Q: The target is sorbitol-6-phosphate 2-dehydrogenase from Enterobacteriaceae, possibly just one domain of it.

Target sequence: MDQATKWLDLSGKVVIVTGGSMGLGEKMVENLHANGATVVYADLSPNQTFSQCDDITFIKCDVTDKKKLKT

Starting antibody Fv, numbered sequentially along each chain: VH: EVKLVESGGGLVQPGGSRKLSCAASGFDFSSYNMAWVRQAPGKGPEWVAFIYYDGEQKYYADTVTGRFTISRENAKNTLYLEMSSLRSEDTAMYYCARTRRIRGFRVRVDYWGQGTSVTVSS VL: DVVMTQTPLSLPVSLGDQASISCRSSQSLSSSSLSNYVHWYLQKPGQSPKLLIYKNSKRASGVPDRFSGSGSGTDFTLKISRVEAEDLGVYFCSQSYYYPHTFGGGTKLEIK

Computed backbone of the complex, before any changes:
Amino acid sequence: MDQATKWLDLSGKVVIVTGGSMGLGEKMVENLHANGATVVYADLSPNQTFSQCDDITFIKCDVTDKKKLKT
Amino acid sequence: EVKLVESGGGLVQPGGSRKLSCAASGFDFSSYNMAWVRQAPGKGPEWVAFIYYDGEQKYYADTVTGRFTISRENAKNTLYLEMSSLRSEDTAMYYCARTRRIRGFRVRVDYWGQGTSVTVSS
Amino acid sequence: DVVMTQTPLSLPVSLGDQASISCRSSQSLSSSSLSNYVHWYLQKPGQSPKLLIYKNSKRASGVPDRFSGSGSGTDFTLKISRVEAEDLGVYFCSQSYYYPHTFGGGTKLEIK
């Protein structure tokens, strides 16, 4: 096992991704999960393709012009 | 209630062709990777073909590569398997399978359809 | 391809007995993360298979707690603590780590 393979193994790690439903955030969720991470992603709406994956969990973050994010 | 209902099976002669269909309901079909899994009489199941939720990537067992084509129509919630150059060893119950991702492209079947029987006999 | 060998091929039991079904892989699944890729299915007579145990030890929704899965390395076991009539059928193990993913040949649980 080479060094790059070792550092790409995220088994046992929990990673939080904000803005994870679309675009770059979506790709981050997919890549982290594929490399072993348990991923919690926060967005306004879930990405439905993640509902079919083990160890990916959605948290809704209410983002408004005048409010702070609450969980 | 997830439902997967296969159709299109039957008796076919060696060298013949068949197209199987699977009507899906009770879940967001376009979000799930799907598969065909077959089971010969008295045998364990065997993965036949796998297709990504968006239809962009497909995977085939070596025993069927070049003869079978998996496809999907997400607008119709339908999965397909086109089979050609059929052989007696293709005789099996064919199941439409919804898969769940464990990690990457490693999956398990979480729901199996009712199955449709294909018998290849001269 | 990784071969999943099930024993016994047929397992006659009396109702209320404990039943134990073995599944051996031809390649090691020995790390704790690799055992997460062993699953068990039950095919009741005249029905299609249904998921019973996933990730080695987790029960699928609606599966009674009399079913348990365990194992590591090459050796995996499904146990039924007290067999009921509804448990009849053929049990299949599967692995989903090595490509292609493969199933065992089955163990038929039948009542004496």

A: All structures and effects on binding here are computed, and none is measured.

Q: The first mutant combines heavy-chain Tyr53 to Gln, heavy-chain Arg103 to Leu and light-chain Lys55 to Asn. What do the old residues touch?

A: Tyr53 rests against target Thr49. Arg103 hydrogen-bonds to the backbone of target His33, Gly36 and Ala37 and pairs with Asp55, while Lys55 forms salt bridges with target Asp54 and Asp55. The mutant ranks far lower, with no reliable placement on the target. Removing positive charge opposite an acidic loop is a plausible cause.

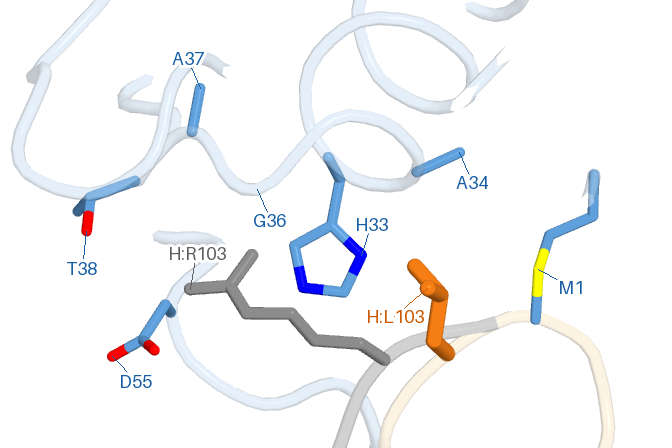
Heavy-chain Arg103 to Leu near target His33, Gly36 and Asp55, with the old side chain gray, the new one orange and target residues blue. Here and below, any dashes link polar atoms that lie close in one sampled model; a bond that most other predictions lack is treated as absent in the text.

Q: What about heavy-chain Ser31 to His, Arg100 to Leu and Arg101 to Tyr?

A: Ser31 touches target Gln48 and Gln52. Arg100 bonds to the backbone of target Ser51 and Cys53 and pairs with Asp54, and Arg101 makes backbone-to-backbone hydrogen bonds with Gln52 and Asp54. The modelled interface deteriorates sharply, and the pose is uncertain. Leucine cannot supply Arg100's polar bonds, though any of the mutations could contribute.

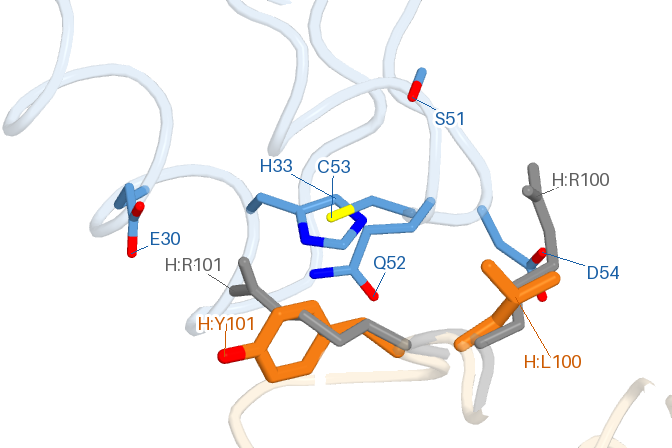
Heavy-chain Arg101 to Tyr and Arg100 to Leu, overlaid on the earlier pose near target Ser51 to Asp54.

Q: And heavy-chain Tyr32 to Gln, Arg100 to Leu and Arg103 to Asn?

A: Tyr32 lies against target Gln52, and the arginines pair with Asp54 and Asp55. This scores far below the starting design and has no dependable pose. Asparagine can donate hydrogen bonds, but it probably lacks the reach and charge to replace arginine.

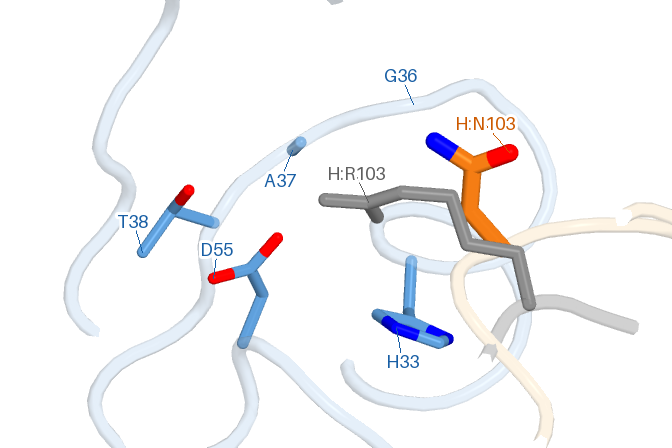
Heavy-chain Arg103 to Asn near target His33, Gly36 and Asp55.

Q: What does heavy-chain Arg101 to Ile do alone?

A: Besides its backbone bonds, Arg101 leans on target Gln52 and Cys53. The modelled interface improves greatly, and this becomes the working design. Isoleucine keeps all those contacts. Heavy-chain Asn33 gains a backbone hydrogen bond to target Gln52, and Arg103 engages His33 and Asp55 more fully. Arg101 had no salt bridge to lose, and a beta-branched residue may steady the extended backbone that pairs with the target.

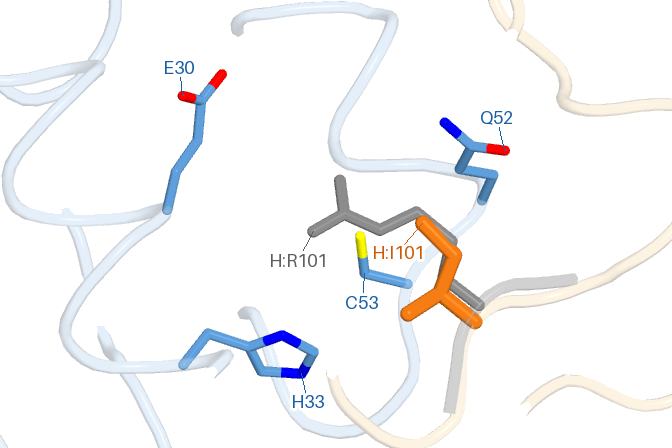
Heavy-chain Arg101 to Ile near target His33, Gln52 and Cys53.

Q: How do heavy-chain Thr99 to Asp and Arg103 to Val fare?

A: Thr99 only grazes target Gln52, while Arg103 bridges His33 and Asp55. The pair is predicted to impair binding severely, and no trustworthy pose emerges. Both mutations make the binder loop less positive, which probably suits the target's aspartates poorly.

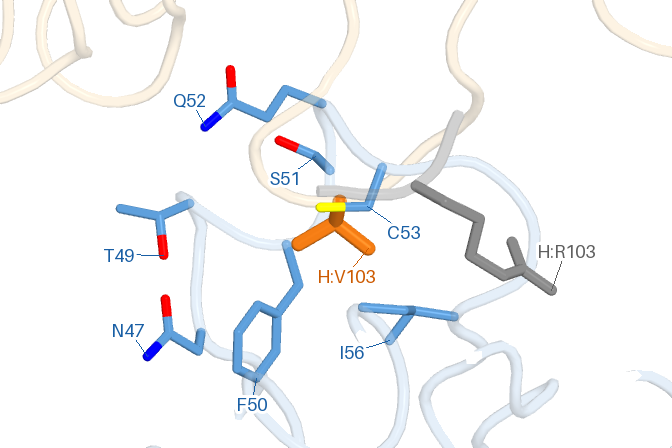
Heavy-chain Arg103 to Val, overlaid on the earlier pose, with target Thr49 to Cys53 drawn.

Q: What about heavy-chain Ser31 to Asn?

A: Ser31 sits against target Gln48 and Thr49 and makes a backbone hydrogen bond to Gln52. The ranking is essentially unchanged, and serine stays. Asparagine makes the same contacts, so either small polar residue seems to fit.

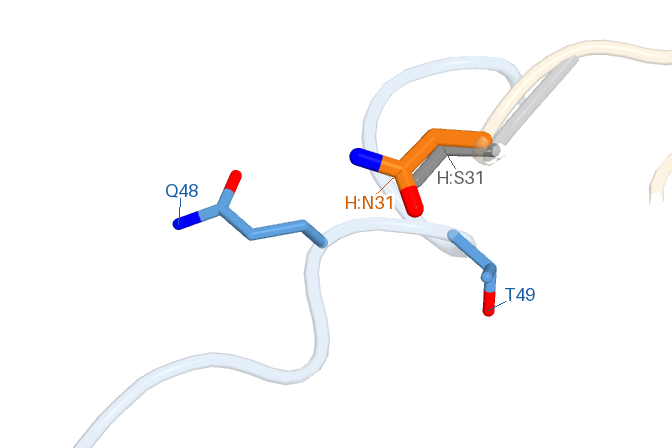
Heavy-chain Ser31 to Asn beside target Gln48 and Thr49.

Q: And heavy-chain Asp28 to His, Ile101 to Thr and Arg103 to Leu?

A: Asp28 brushes target Gln48, Ile101 runs along Gln52 to Asp54, and Arg103 holds His33 and Asp55. The mutant ranks far lower and cannot be placed with confidence. Threonine retains beta-branching, so the loss of Arg103's bonds is the likelier suspect, though it is not isolated.

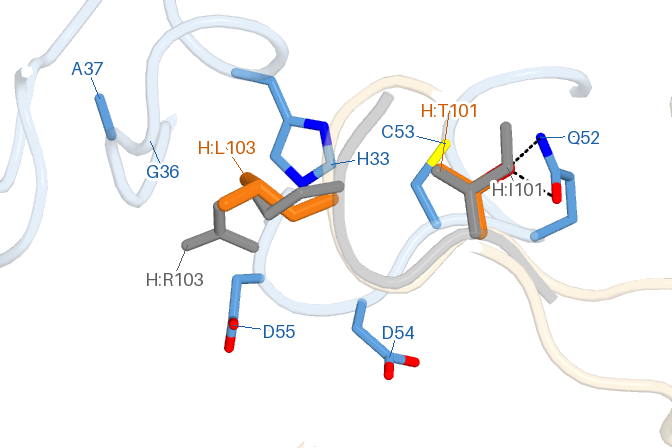
Heavy-chain Arg103 to Leu and Ile101 to Thr near target His33 and Gln52 to Asp55.

Q: What happens with heavy-chain Ser31 to Arg, Asn33 to His and Arg103 to Tyr?

A: Ser31 and Asn33 both bond to target Gln52, and Arg103 pairs with Asp55. The modelled interface deteriorates badly, leaving the pose unresolved. Tyrosine cannot form the salt bridge, and the larger side chains may crowd Gln52.

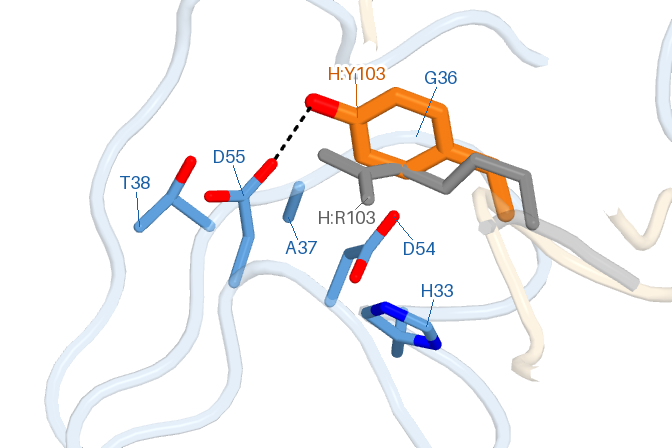
Heavy-chain Arg103 to Tyr near target His33, Gly36 and Asp55.

Q: And heavy-chain Arg103 to Pro alone?

A: Arg103 bonds to target His33, Gly36, Ala37 and Asp55. The mutant scores below the working design. Proline still touches His33, Gly36 and Asp55, but the arginine's hydrogen bonds and salt bridge disappear, as does light-chain Lys55's bridge to target Asp54. Heavy-chain Gly104 gains a backbone bond to target His33, and heavy-chain Phe105 meets Ala34. These apparently fall short of compensating, which suggests that arginine's polar head matters here.

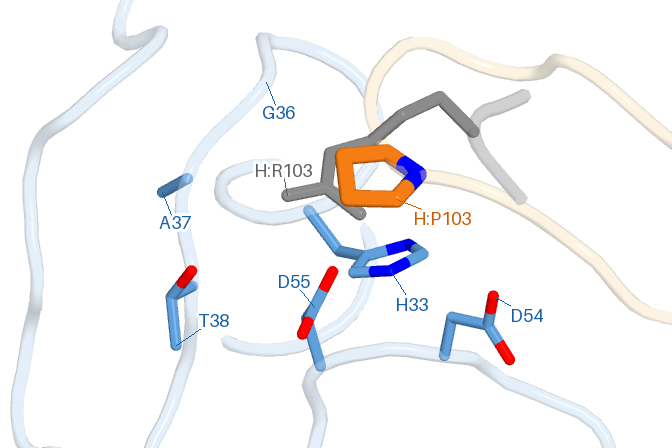
Heavy-chain Arg103 to Pro near target His33, Gly36 and Asp55.

Q: What of heavy-chain Tyr32 to Trp, heavy-chain Tyr52 to Lys and light-chain Tyr98 to Leu?

A: Only Tyr32 has a steady contact, with target Gln52. The mutant ranks higher, and all three mutations enter the working design. Trp32 covers target Ser51 as well as Gln52, while Lys52 and Leu98 make no lasting contact. The broader ring may help, but the credit belongs to the set.

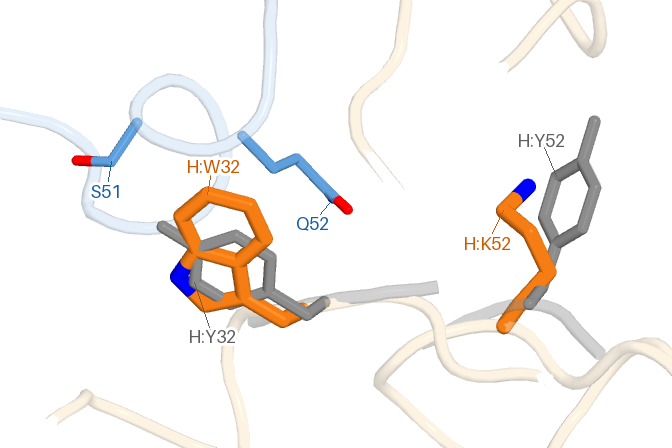
Heavy-chain Tyr32 to Trp and Tyr52 to Lys, with target Ser51 and Gln52.

Q: How about heavy-chain Trp32 to Thr and Ile102 to Met?

A: Trp32 covers target Ser51 and Gln52, and Ile102 makes a backbone hydrogen bond to target His33. The mutations are predicted to impair binding greatly. Met102 keeps that bond, but Thr32 scarcely reaches Gln52. Lost aromatic surface is a likely reason, and flexible methionine may also brace the loop less well.

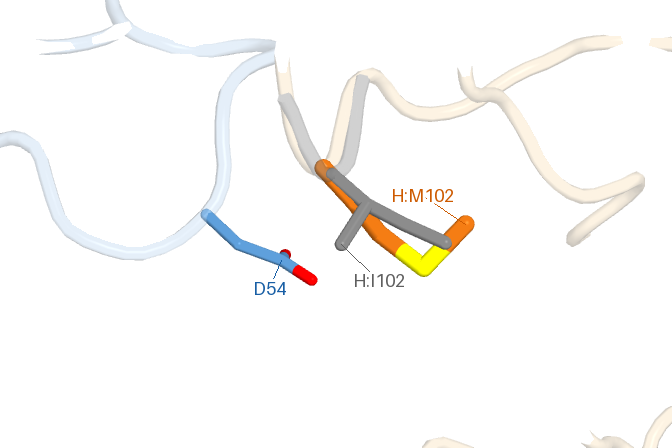
Heavy-chain Ile102 to Met near target Asp54.

Q: And heavy-chain Trp32 to Leu with Arg100 to Thr?

A: Both old residues meet target Ser51 and Gln52, and Arg100 also binds Cys53 and Asp54. The result scores far below the working design. Leu32 touches only Gln52. Thr100 bonds to Gln52 and touches Cys53, but has no salt bridge. Heavy-chain Ser31 and Asn33 lose their bonds to target Gln52, with Ser31 bonding to Thr49 instead. The shorter side chains seem to unsettle the whole grip on Gln52.

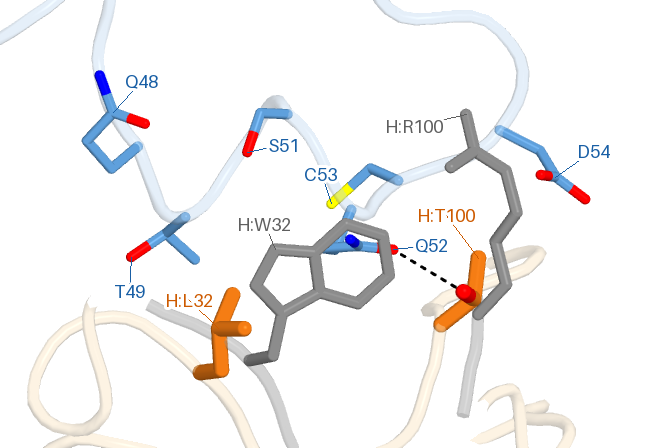
Heavy-chain Arg100 to Thr and Trp32 to Leu near target Ser51 to Asp54.

Q: What about heavy-chain Asp28 to Pro, Arg100 to Ser and Ile101 to Gly?

A: Asp28 skims target Gln48, while Arg100 and Ile101 hold the stretch from Ser51 to Asp54. The mutant ranks far lower, without a credible pose. Serine gives up the charge, and glycine probably loosens the paired backbone.

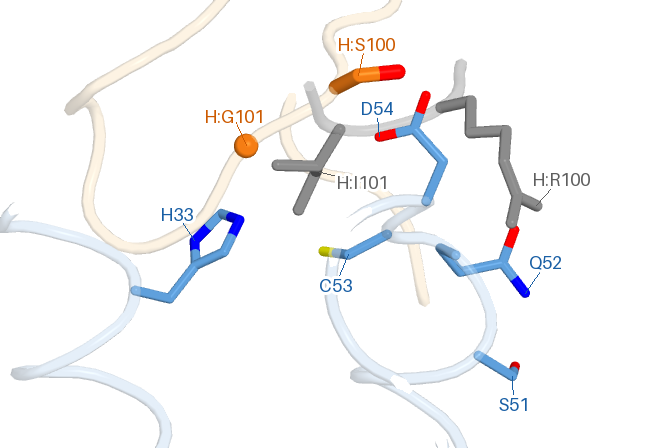
Heavy-chain Arg100 to Ser and Ile101 to Gly near target Ser51 to Asp54.

Q: And heavy-chain Trp32 to Tyr, Asn33 to Gly and Ile102 to Thr?

A: Trp32 and Asn33 engage target Gln52, and Ile102 bonds to target His33. The modelled interface deteriorates steeply. Tyr32 still covers Ser51 and Gln52, so that reach is not unique to tryptophan, and Gly33 keeps the backbone bond. Thr102, however, loses the bond to His33, while heavy-chain Ser31 and Arg103 lose their close fit against target Thr49 and Asp55, respectively. The binder loops may have shifted.

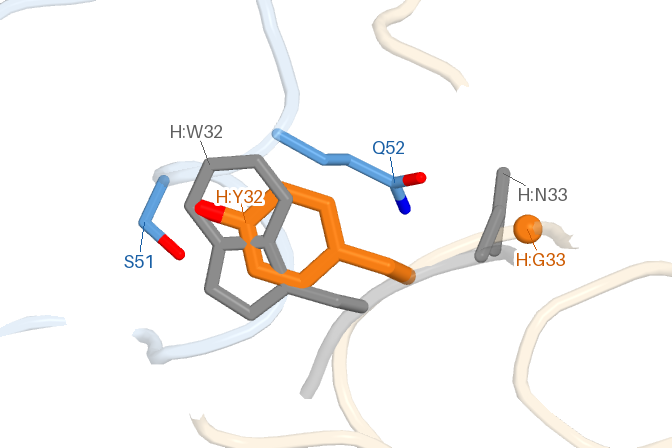
Heavy-chain Trp32 to Tyr and Asn33 to Gly beside target Ser51 and Gln52.

Q: What does light-chain Ser33 to Gly do?

A: Ser33 has no lasting contact with the target. The mutant scores about level with the working design and is not kept. Glycine makes no steady contact either, which fits a position outside the interface.

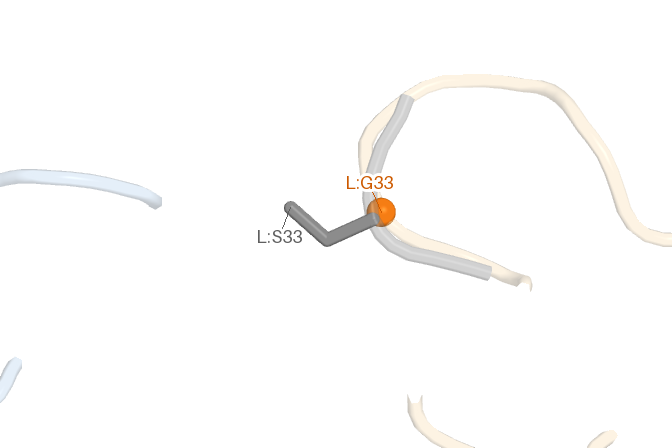
Light-chain Ser33 to Gly, with no target residue near enough to draw.

Q: And light-chain Ser33 to Gly together with Ser35 to Ile?

A: Neither serine touches the target steadily. The pair is predicted to improve binding, and both mutations join the working design. Neither new residue makes a steady contact, so the contacts do not explain the gain. Since Gly33 alone is neutral, Ile35 appears responsible, either by itself or with the glycine.

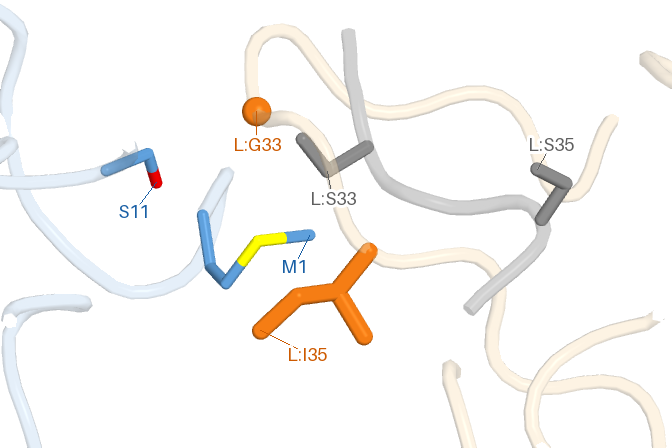
Light-chain Ser33 to Gly and Ser35 to Ile, with the old binder overlaid on the new pose and target Met1 and Ser11 drawn.

Q: Which design is best overall?

A: That last one, which ranks far above the start and has a confidently modelled interface. It carries heavy-chain Tyr32 to Trp, Tyr52 to Lys and Arg101 to Ile, plus light-chain Ser33 to Gly, Ser35 to Ile and Tyr98 to Leu.

Final sequence: VH: EVKLVESGGGLVQPGGSRKLSCAASGFDFSSWNMAWVRQAPGKGPEWVAFIKYDGEQKYYADTVTGRFTISRENAKNTLYLEMSSLRSEDTAMYYCARTRIIRGFRVRVDYWGQGTSVTVSS VL: DVVMTQTPLSLPVSLGDQASISCRSSQSLSSSGLINYVHWYLQKPGQSPKLLIYKNSKRASGVPDRFSGSGSGTDFTLKISRVEAEDLGVYFCSQSYLYPHTFGGGTKLEIK

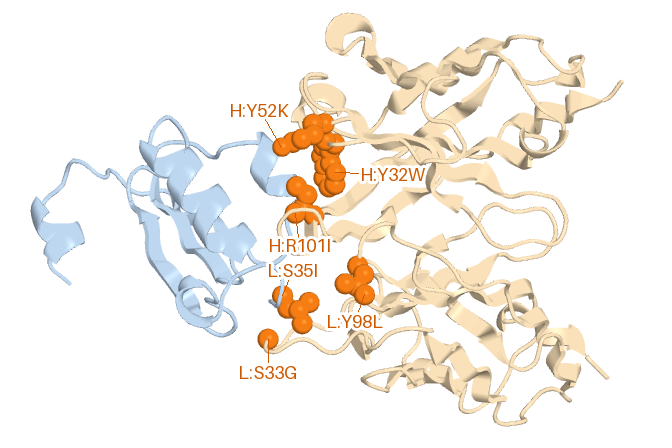
The whole final complex, with the target pale blue, the binder pale orange and side chains that differ from the start as orange spheres.

Q: What does this target want from a binder?

A: The predictions favor positive side chains facing target Asp54 and Asp55, supplied by heavy-chain Arg100, Arg103 and Arg108 and light-chain Lys55. Arg100 and Arg103 also bond to the target's backbone, a job that suits long hydrogen-bond donors. Charge is not needed everywhere: heavy-chain position 101 pairs through its backbone and does much better with isoleucine than arginine.

Around target Gln48 to Gln52, they favor a large aromatic at heavy-chain position 32 and accept serine or asparagine at 31, with the backbone bonds from 31 and 33 to Gln52 intact. Heavy-chain Ile102 is best kept for its bond to target His33.

They argue against replacing heavy-chain Arg100 or Arg103 with neutral residues, shrinking the aromatic at 32, or loosening the loop at 101 and 102. Of these warnings, only the one for Arg103 is backed by a single mutation, and the others rest on combinations.